Target, formate dehydrogenase from Gammaproteobacteria: MSSELDHLIKMINQIASNIAIGENDTVASEKVADHIRRFWAKSMKQQIISYVEQGGDQLQPAAIAAVRLLN

Starting antibody Fv, with heavy (HC) and light (LC) chains each numbered sequentially: VH: QVQLVQSGAEVKKPGASVKVSCKAFGYTFTNRYMHWVRQAPGQGLEWVGWINLGYGDTKYAQKFQGRVTMTRDTSISTAYMELSRLRSDDTAVYYCARLTRKRGVLAFEVWGQGTMVTVSS VL: DIQMTQSPSSVSASVGDRVTIACRASQDINNNLNWYQQRPGKAPQLLIYAASSLQSGVPSRFSGSGSGTDFTLTINSLQPEDFATYYCQQTKKSPSTFGGGTKLEIK

In silico complex, binder last:
Amino acid sequence: MSSELDHLIKMINQIASNIAIGENDTVASEKVADHIRRFWAKSMKQQIISYVEQGGDQLQPAAIAAVRLLN
Amino acid sequence: QVQLVQSGAEVKKPGASVKVSCKAFGYTFTNRYMHWVRQAPGQGLEWVGWINLGYGDTKYAQKFQGRVTMTRDTSISTAYMELSRLRSDDTAVYYCARLTRKRGVLAFEVWGQGTMVTVSS
Amino acid sequence: DIQMTQSPSSVSASVGDRVTIACRASQDINNNLNWYQQRPGKAPQLLIYAASSLQSGVPSRFSGSGSGTDFTLTINSLQPEDFATYYCQQTKKSPSTFGGGTKLEIK
Repeated sequence: MSSELDHLIKMINQIASNIAIGENDTVASEKVADHIRRFWAKSMKQQIISYVEQGGDQLQPAAIAAVRLLN
Repeated sequence: QVQLVQSGAEVKKPGASVKVSCKAFGYTFTNRYMHWVRQAPGQGLEWVGWINLGYGDTKYAQKFQGRVTMTRDTSISTAYMELSRLRSDDTAVYYCARLTRKRGVLAFEVWGQGTMVTVSS
Repeated sequence: DIQMTQSPSSVSASVGDRVTIACRASQDINNNLNWYQQRPGKAPQLLIYAASSLQSGVPSRFSGSGSGTDFTLTINSLQPEDFATYYCQQTKKSPSTFGGGTKLEIK
């Protein structure tokens, strides 16, 4: 089902927007990465990592940076 | 609506470098990626790499690591691919392309017209 | 890396024929498979994405099927403009990879 990836992208963008209010990009990305490490299943992390590695679009800057920290 | 327009054909000697440009129309340039794919005459398609047009970070296919450099100029909505130490087997058409997510699947939806690079002595 | 194998490498067919082209992935890619058409001297164009979804503007004589590792592109009632090379591509895992292509020649 292709809809799981769409949901993950929506989720990480929402997490980035909510967690990072008032933060600089470095702090925002670290907080988003910490949230993903703690709460996302392994398969969810693998999907978002592959998306970013392939140069997938439509991610907020803090979300992109957060995913890079997961590697 | 989205268009990618590439620079013209190049003829180079072995050992030289080539820089191909790709100008984007019809979308916000930053927060997007530009991909490069090449095709040797009579051969299949080969992914070269991508550049994030906002941050400028890049990822290259392993075989091009150390010889390719991708850059961009956000003020003119243009991405560049430079390939150095050219060899005859770098003769190919080089395409810029935009990867788009469609129903949760990534696909190259928009392609530039291609730039022929010929490397010959 | 995920290897993509296309067959046949070339095919000759007549206008009006039905043509099928196969693509096989070396591992499960679910529906993360695209088809591209490349006419001589032109850039590739997206034809089918997500295994079976037609790109906007693509004639209904084109269809895609399959899931997992085995995929098929079908052209019903072949037209002269369908003379081209067809490529499959997986985008499940980095690096994304293309099949070797199938050249369709119209008699």

All structures and binding changes were predicted computationally rather than measured.

## Trial 1: HC L106Y

After HC L106Y, the antibody was predicted to bind far more loosely than the starting design. The CDR-H3 leucine had rested against target Y51 and Q54, whereas the variant could not be placed reliably. The site may lack room for an aromatic ring.

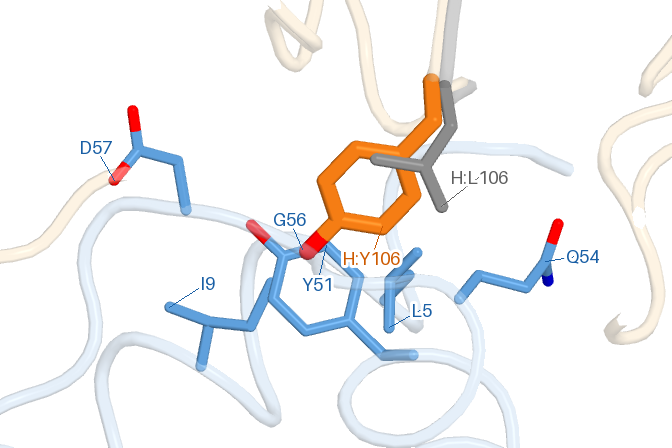
HC L106Y is overlaid on the earlier pose, with the old side chain gray, the new one orange and target residues, including Y51 and Q54, blue. Only one of the repeated predictions is pictured each time, with dashes for its possible hydrogen bonds; the text counts only contacts that most of the models share.

## Trial 2: LC N30G

The predicted effect of LC N30G was, in a word, neutral. Neither asparagine nor glycine at this CDR-L1 position made lasting contact with the target, which probably made the side chain dispensable. The starting design remained the current lead.

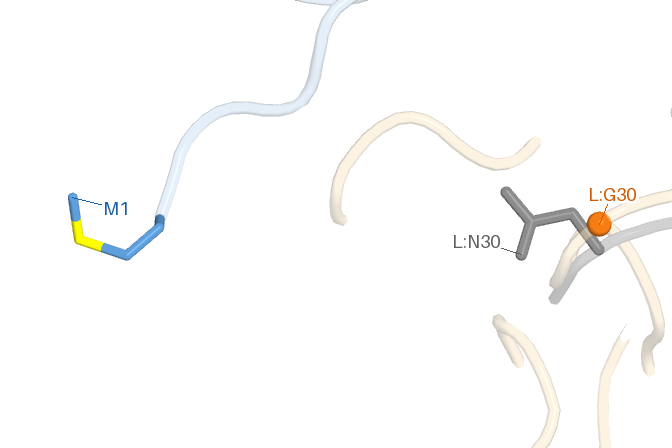
LC N30G is shown with target M1.

## Trial 3: HC Y55F and HC R103N

With HC Y55F and HC R103N, computed affinity showed no real departure from the current lead. In CDR-H2, HC F55 lacked the hydroxyl that had bonded to the target P61 backbone, but its ring lay against P61 and I64. Nonpolar contact may have offset the lost bond. In CDR-H3, HC R103 had only grazed target D6, and asparagine likewise skimmed S3 and D6. Neither mutation was kept.

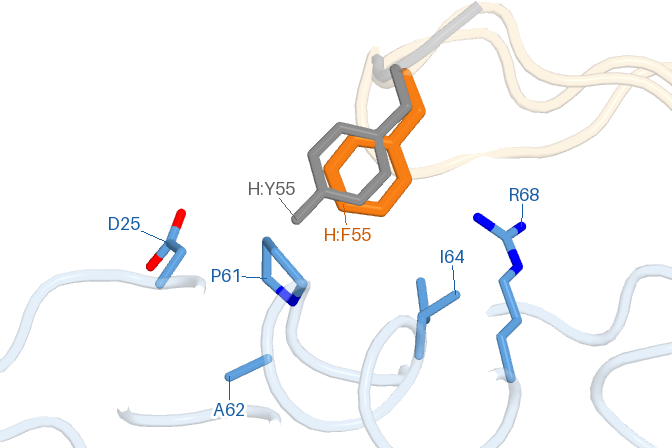
HC Y55F is shown with target P61, I64 and R68.

## Trial 4: HC Y33Q

The result for HC Y33Q was much poorer predicted binding. The CDR-H1 tyrosine had covered the target loop at G55, G56 and D57, and glutamine yielded no dependable complex. Glycines leave the backbone exposed, so a flat ring plausibly suits this surface better than a flexible amide.

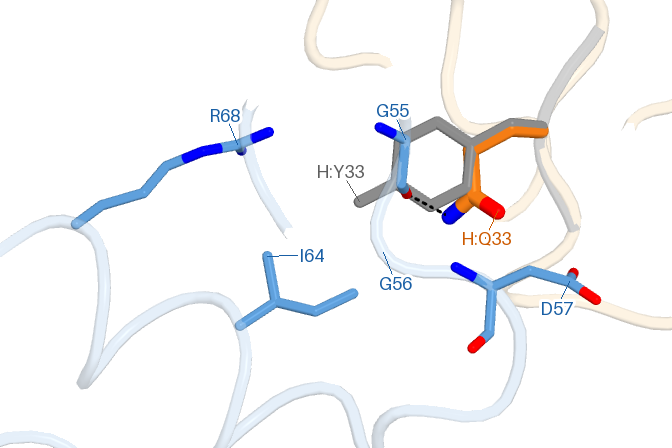
HC Y33Q is shown with target G55, G56 and D57.

## Trial 5: LC N30D and LC S94D

The variant carrying LC N30D and LC S94D was expected to bind far worse, and its bound arrangement was uncertain. LC S94 in CDR-L3 had touched target E53, while LC N30 had no stable partner. Repulsion between LC D94 and target E53 is a reasonable explanation, although neither mutation was tested alone.

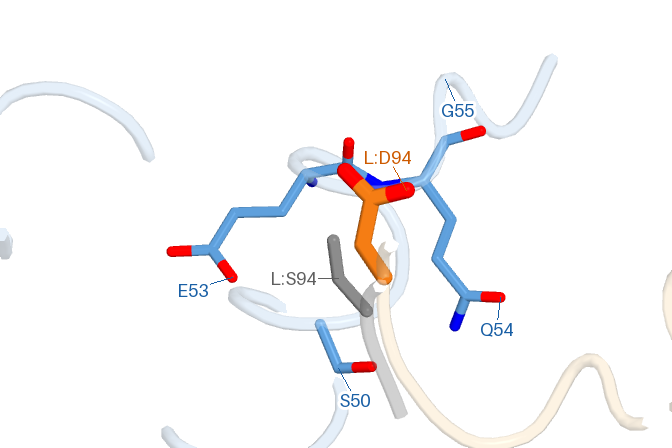
LC S94D is overlaid on the earlier pose beside target E53 and Q54.

## Trial 6: LC S96T

After LC S96T, the antibody was predicted to bind much as before. The CDR-L3 serine had only brushed target Q54, and threonine made no persistent contact. That marginal interaction apparently contributed little, and serine was retained.

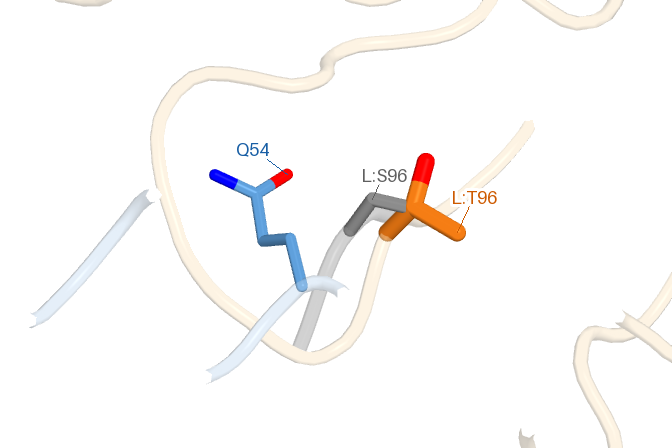
LC S96T is shown with target Q54.

## Trial 7: HC N31S and HC L99F

Taken together, HC N31S and HC L99F were neutral in the prediction. HC position 31 stayed peripheral, trading faint contact with target D57 and P61 for D57 and Q58. In CDR-H3, HC F99 leaned on target Q54 as leucine had. HC L106 gained contact with target G56 and LC S94 with Q54, while HC R101 lost target L5. These shifts may have balanced out, and the pair was not kept.

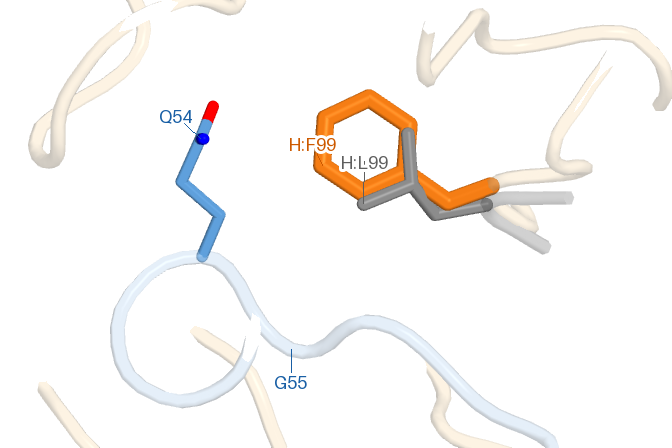
HC L99F is shown with target Q54 and G55.

## Trial 8: LC S94H

With LC S94H, computed affinity improved over the current lead. Serine had simply rested against target E53, whereas histidine contacted both E53 and Q54 and hydrogen-bonded to the E53 backbone. The imidazole probably helped by offering more surface and a polar nitrogen within reach of this helix end. The variant became the current lead.

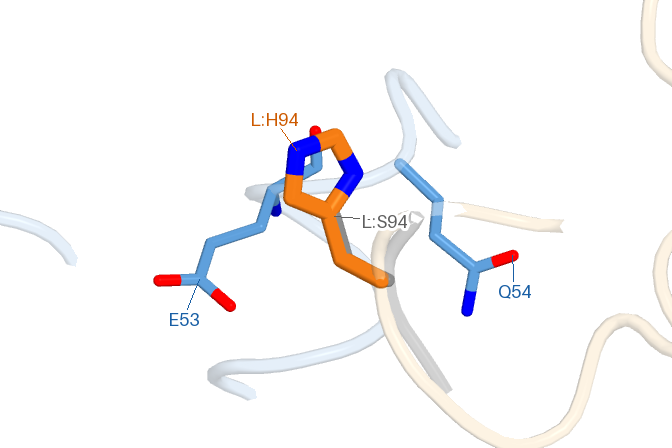
LC S94H is shown with target E53 and Q54.

## Trial 9: HC L106T

HC L106T resulted in much poorer predicted binding. Leucine had nestled against target Y51 and Q54, but no trustworthy complex emerged with threonine, which is shorter and more polar. Together with the tyrosine result, this suggested a site suited to an aliphatic group of leucine's size.

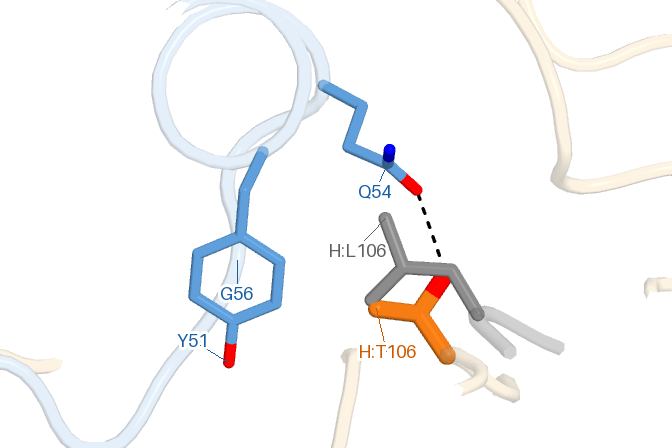
HC L106T is shown with target Y51, Q54 and G56.

## Trial 10: HC Y33L and HC G104Y

The variant combining HC Y33L and HC G104Y was expected to bind far worse, and its position on the target was unresolved. One mutation removed the ring covering target G55 to D57. The other added bulk at a CDR-H3 glycine whose backbone had bonded to target D6, possibly restricting the loop's shape. Either could have been responsible.

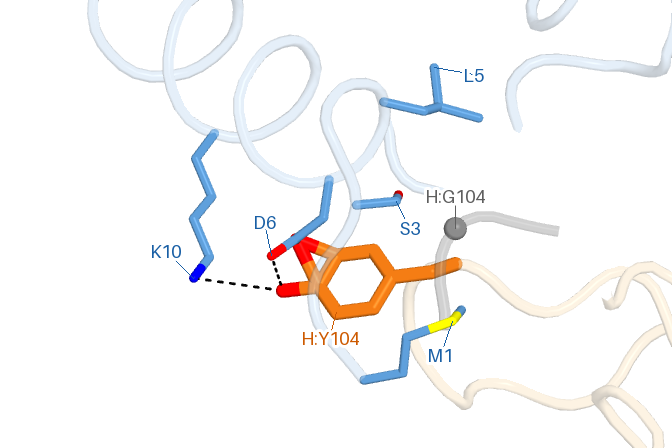
HC G104Y is shown with target L5, D6 and K10.

## Trial 11: HC L99T and HC L106I

After HC L99T and HC L106I, the antibody was predicted to bind more loosely. HC T99 lost leucine's faint contact with target Q54, while HC I106 kept target Y51 and Q54 and added G56. Elsewhere, HC R101 lost its contact with target L5 and its hydrogen bond to Y51, and LC H94 lost its bond to the target E53 backbone. Both new side chains branch at the β-carbon, which may have shifted CDR-H3.

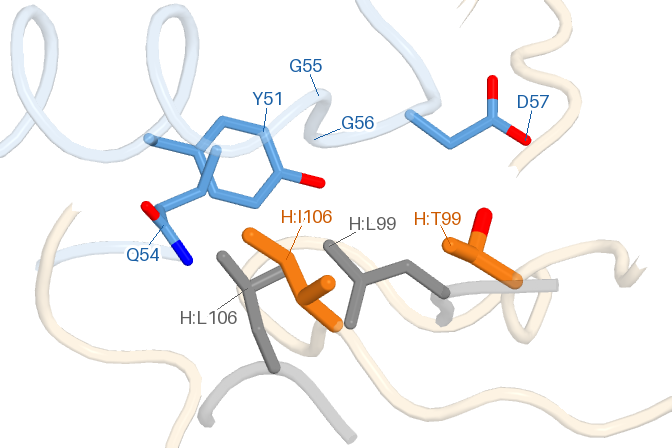
HC L106I and HC L99T are shown with target Y51 and Q54 to D57.

## Trial 12: HC Y33H and LC K92F

In short, the design with HC Y33H and LC K92F was predicted to be far better. Where tyrosine had only covered the target loop, HC H33 stayed against G55, hydrogen-bonded to its backbone, and bonded to target D57 through both its own side chain and backbone. LC F92 in CDR-L3 preserved lysine's backbone bond to target S50.

New backbone bonds linked HC N31 to target Q58 and LC H94 to target S50, although HC R32 lost its salt bridge to target D57. The richer polar network may explain the gain, but neither mutation was isolated. Both were carried into the current lead.

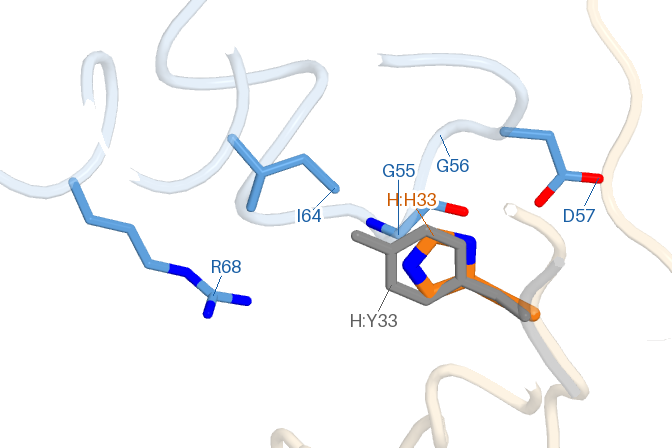
HC Y33H is shown with target G55, G56 and D57.

## Trial 13: HC R32Y

With HC R32Y, computed affinity declined from the current lead. Tyrosine lay against target D57 as arginine had, but backbone bonds to target Q58 and G55 were lost by HC N31 and HC H35, respectively. The rigid ring may have displaced its CDR-H1 neighbors.

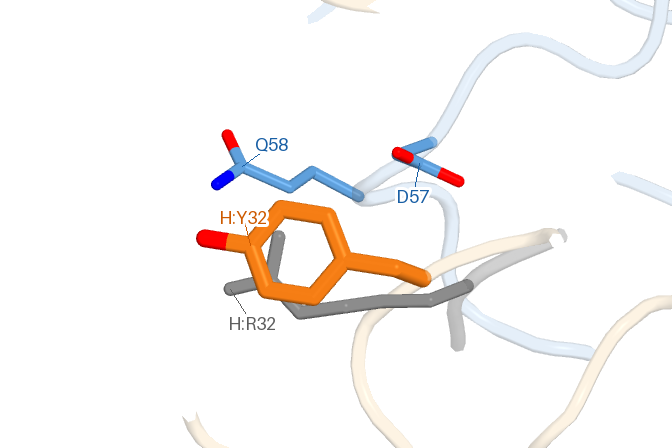
HC R32Y is shown with target D57 and Q58.

## Trial 14: HC H33R

The outcome of HC H33R was much poorer predicted binding. HC R33 and HC R32 both formed salt bridges with target D57, and HC R101 gained a hydrogen bond to target Q58. However, HC positions 33 and 35 no longer bonded to the target G55 backbone, HC N31 released Q58, and HC R32 lost its close packing with D57. A snug fit to this loop seemed to matter more than complementary charge.

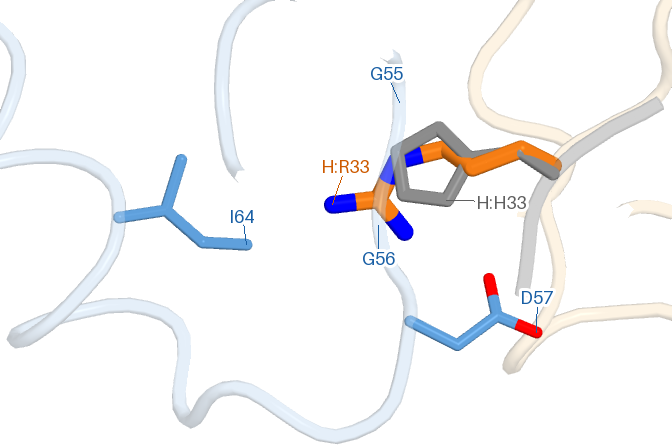
HC H33R is shown with target G55, G56 and D57.

## Trial 15: HC R32N and HC H35S

The variant with HC R32N and HC H35S was expected to bind far worse, and it gave no credible bound structure. HC R32 had pressed against target D57, and HC H35 had bonded to the G55 backbone. The shorter replacements might not reach these partners, though their separate effects were unknown.

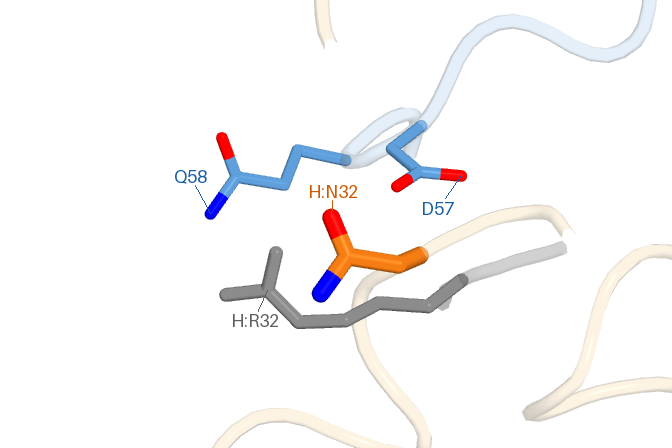
HC R32N is overlaid on the earlier pose beside target D57 and Q58.

## Trial 16: HC L99V

After HC L99V, the antibody was predicted to bind far more loosely, with no well-defined placement. Leucine had only skimmed target Q54, G55 and D57, so direct contacts did not explain the size of the loss. Phenylalanine here had appeared in a neutral pair and threonine in an unfavorable one, hinting that β-branching disturbs CDR-H3.

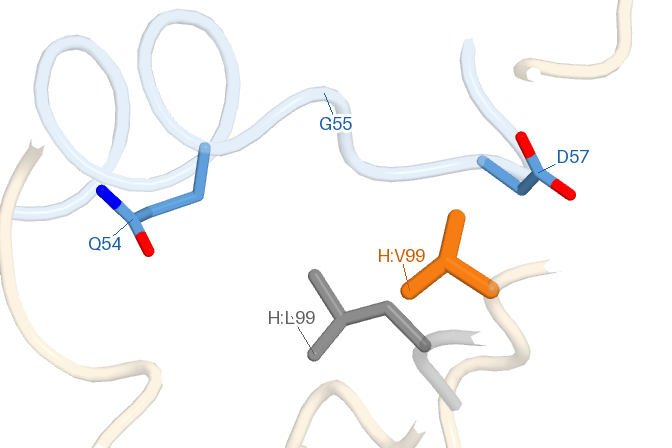
HC L99V is shown with target Q54, G55 and D57.

## Trial 17: HC R101T

Summed up in a word, the prediction for HC R101T was better. The CDR-H3 arginine had touched target L5 and I9, paired with D6 and hydrogen-bonded to Y51. Threonine gave these up and bonded through its backbone to target Q58, which HC N31 released. Meanwhile, HC R103 settled against target D6 and took over the salt bridge, and HC H35 gained packing with G55. The smaller residue may have allowed a favorable loop rearrangement, and it was kept.

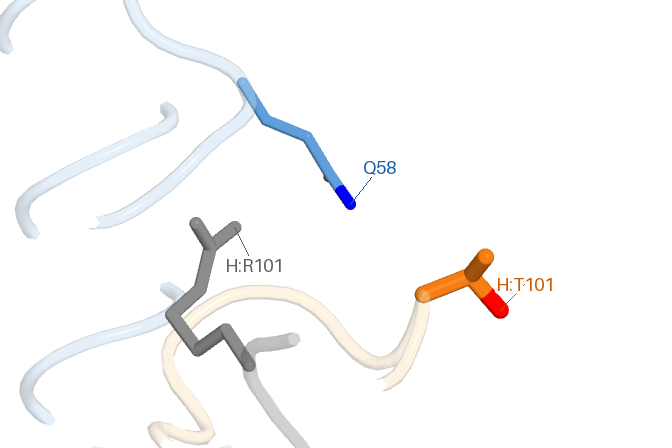
HC R101T is shown with target Q58, with the previous antibody overlaid on the new pose.

## Final design and target preferences

The best design combined HC Y33H, HC R101T, LC K92F and LC S94H. Its interface was modelled with confidence, and it was predicted to bind far better than the start.

Final sequence: VH: QVQLVQSGAEVKKPGASVKVSCKAFGYTFTNRHMHWVRQAPGQGLEWVGWINLGYGDTKYAQKFQGRVTMTRDTSISTAYMELSRLRSDDTAVYYCARLTTKRGVLAFEVWGQGTMVTVSS VL: DIQMTQSPSSVSASVGDRVTIACRASQDINNNLNWYQQRPGKAPQLLIYAASSLQSGVPSRFSGSGSGTDFTLTINSLQPEDFATYYCQQTFKHPSTFGGGTKLEIK

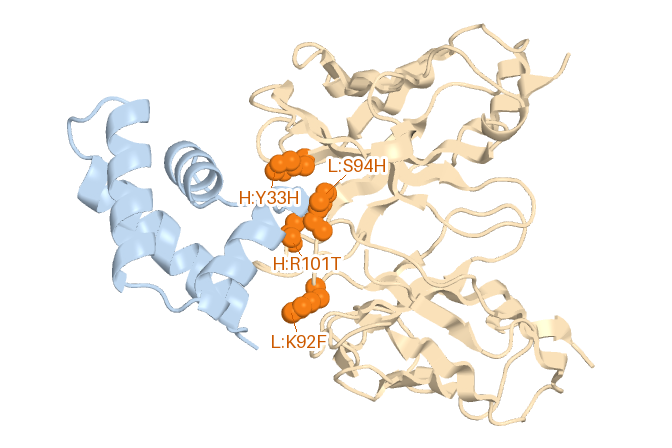
The final complex is shown with the target pale blue, the antibody pale orange and the mutated side chains as orange spheres.

The predictions favored a close, hydrogen-bonded fit to target E53 through Q58. Histidines at HC 33, HC 35 and LC 94, together with HC W50, supplied rings able to both cover and bond to the exposed backbone. Arginine was preferred at HC 32, leucine at HC 106 against target Y51 and Q54, and the small threonine at HC 101, with HC R103 pairing with target D6. A salt bridge from HC D57 to target R68 and backbone bonds from LC T91 and LC F92 to target Q54 and S50 flanked this core.

The predictions disfavored flexible, ringless side chains at HC 33, even one offering a salt bridge, as well as tyrosine at HC 32, bulky or small polar residues at HC 106, and valine at HC 99. Paired mutations argued more tentatively against an acid at LC 94, bulk at HC 104 and shortened side chains at HC 32 and HC 35.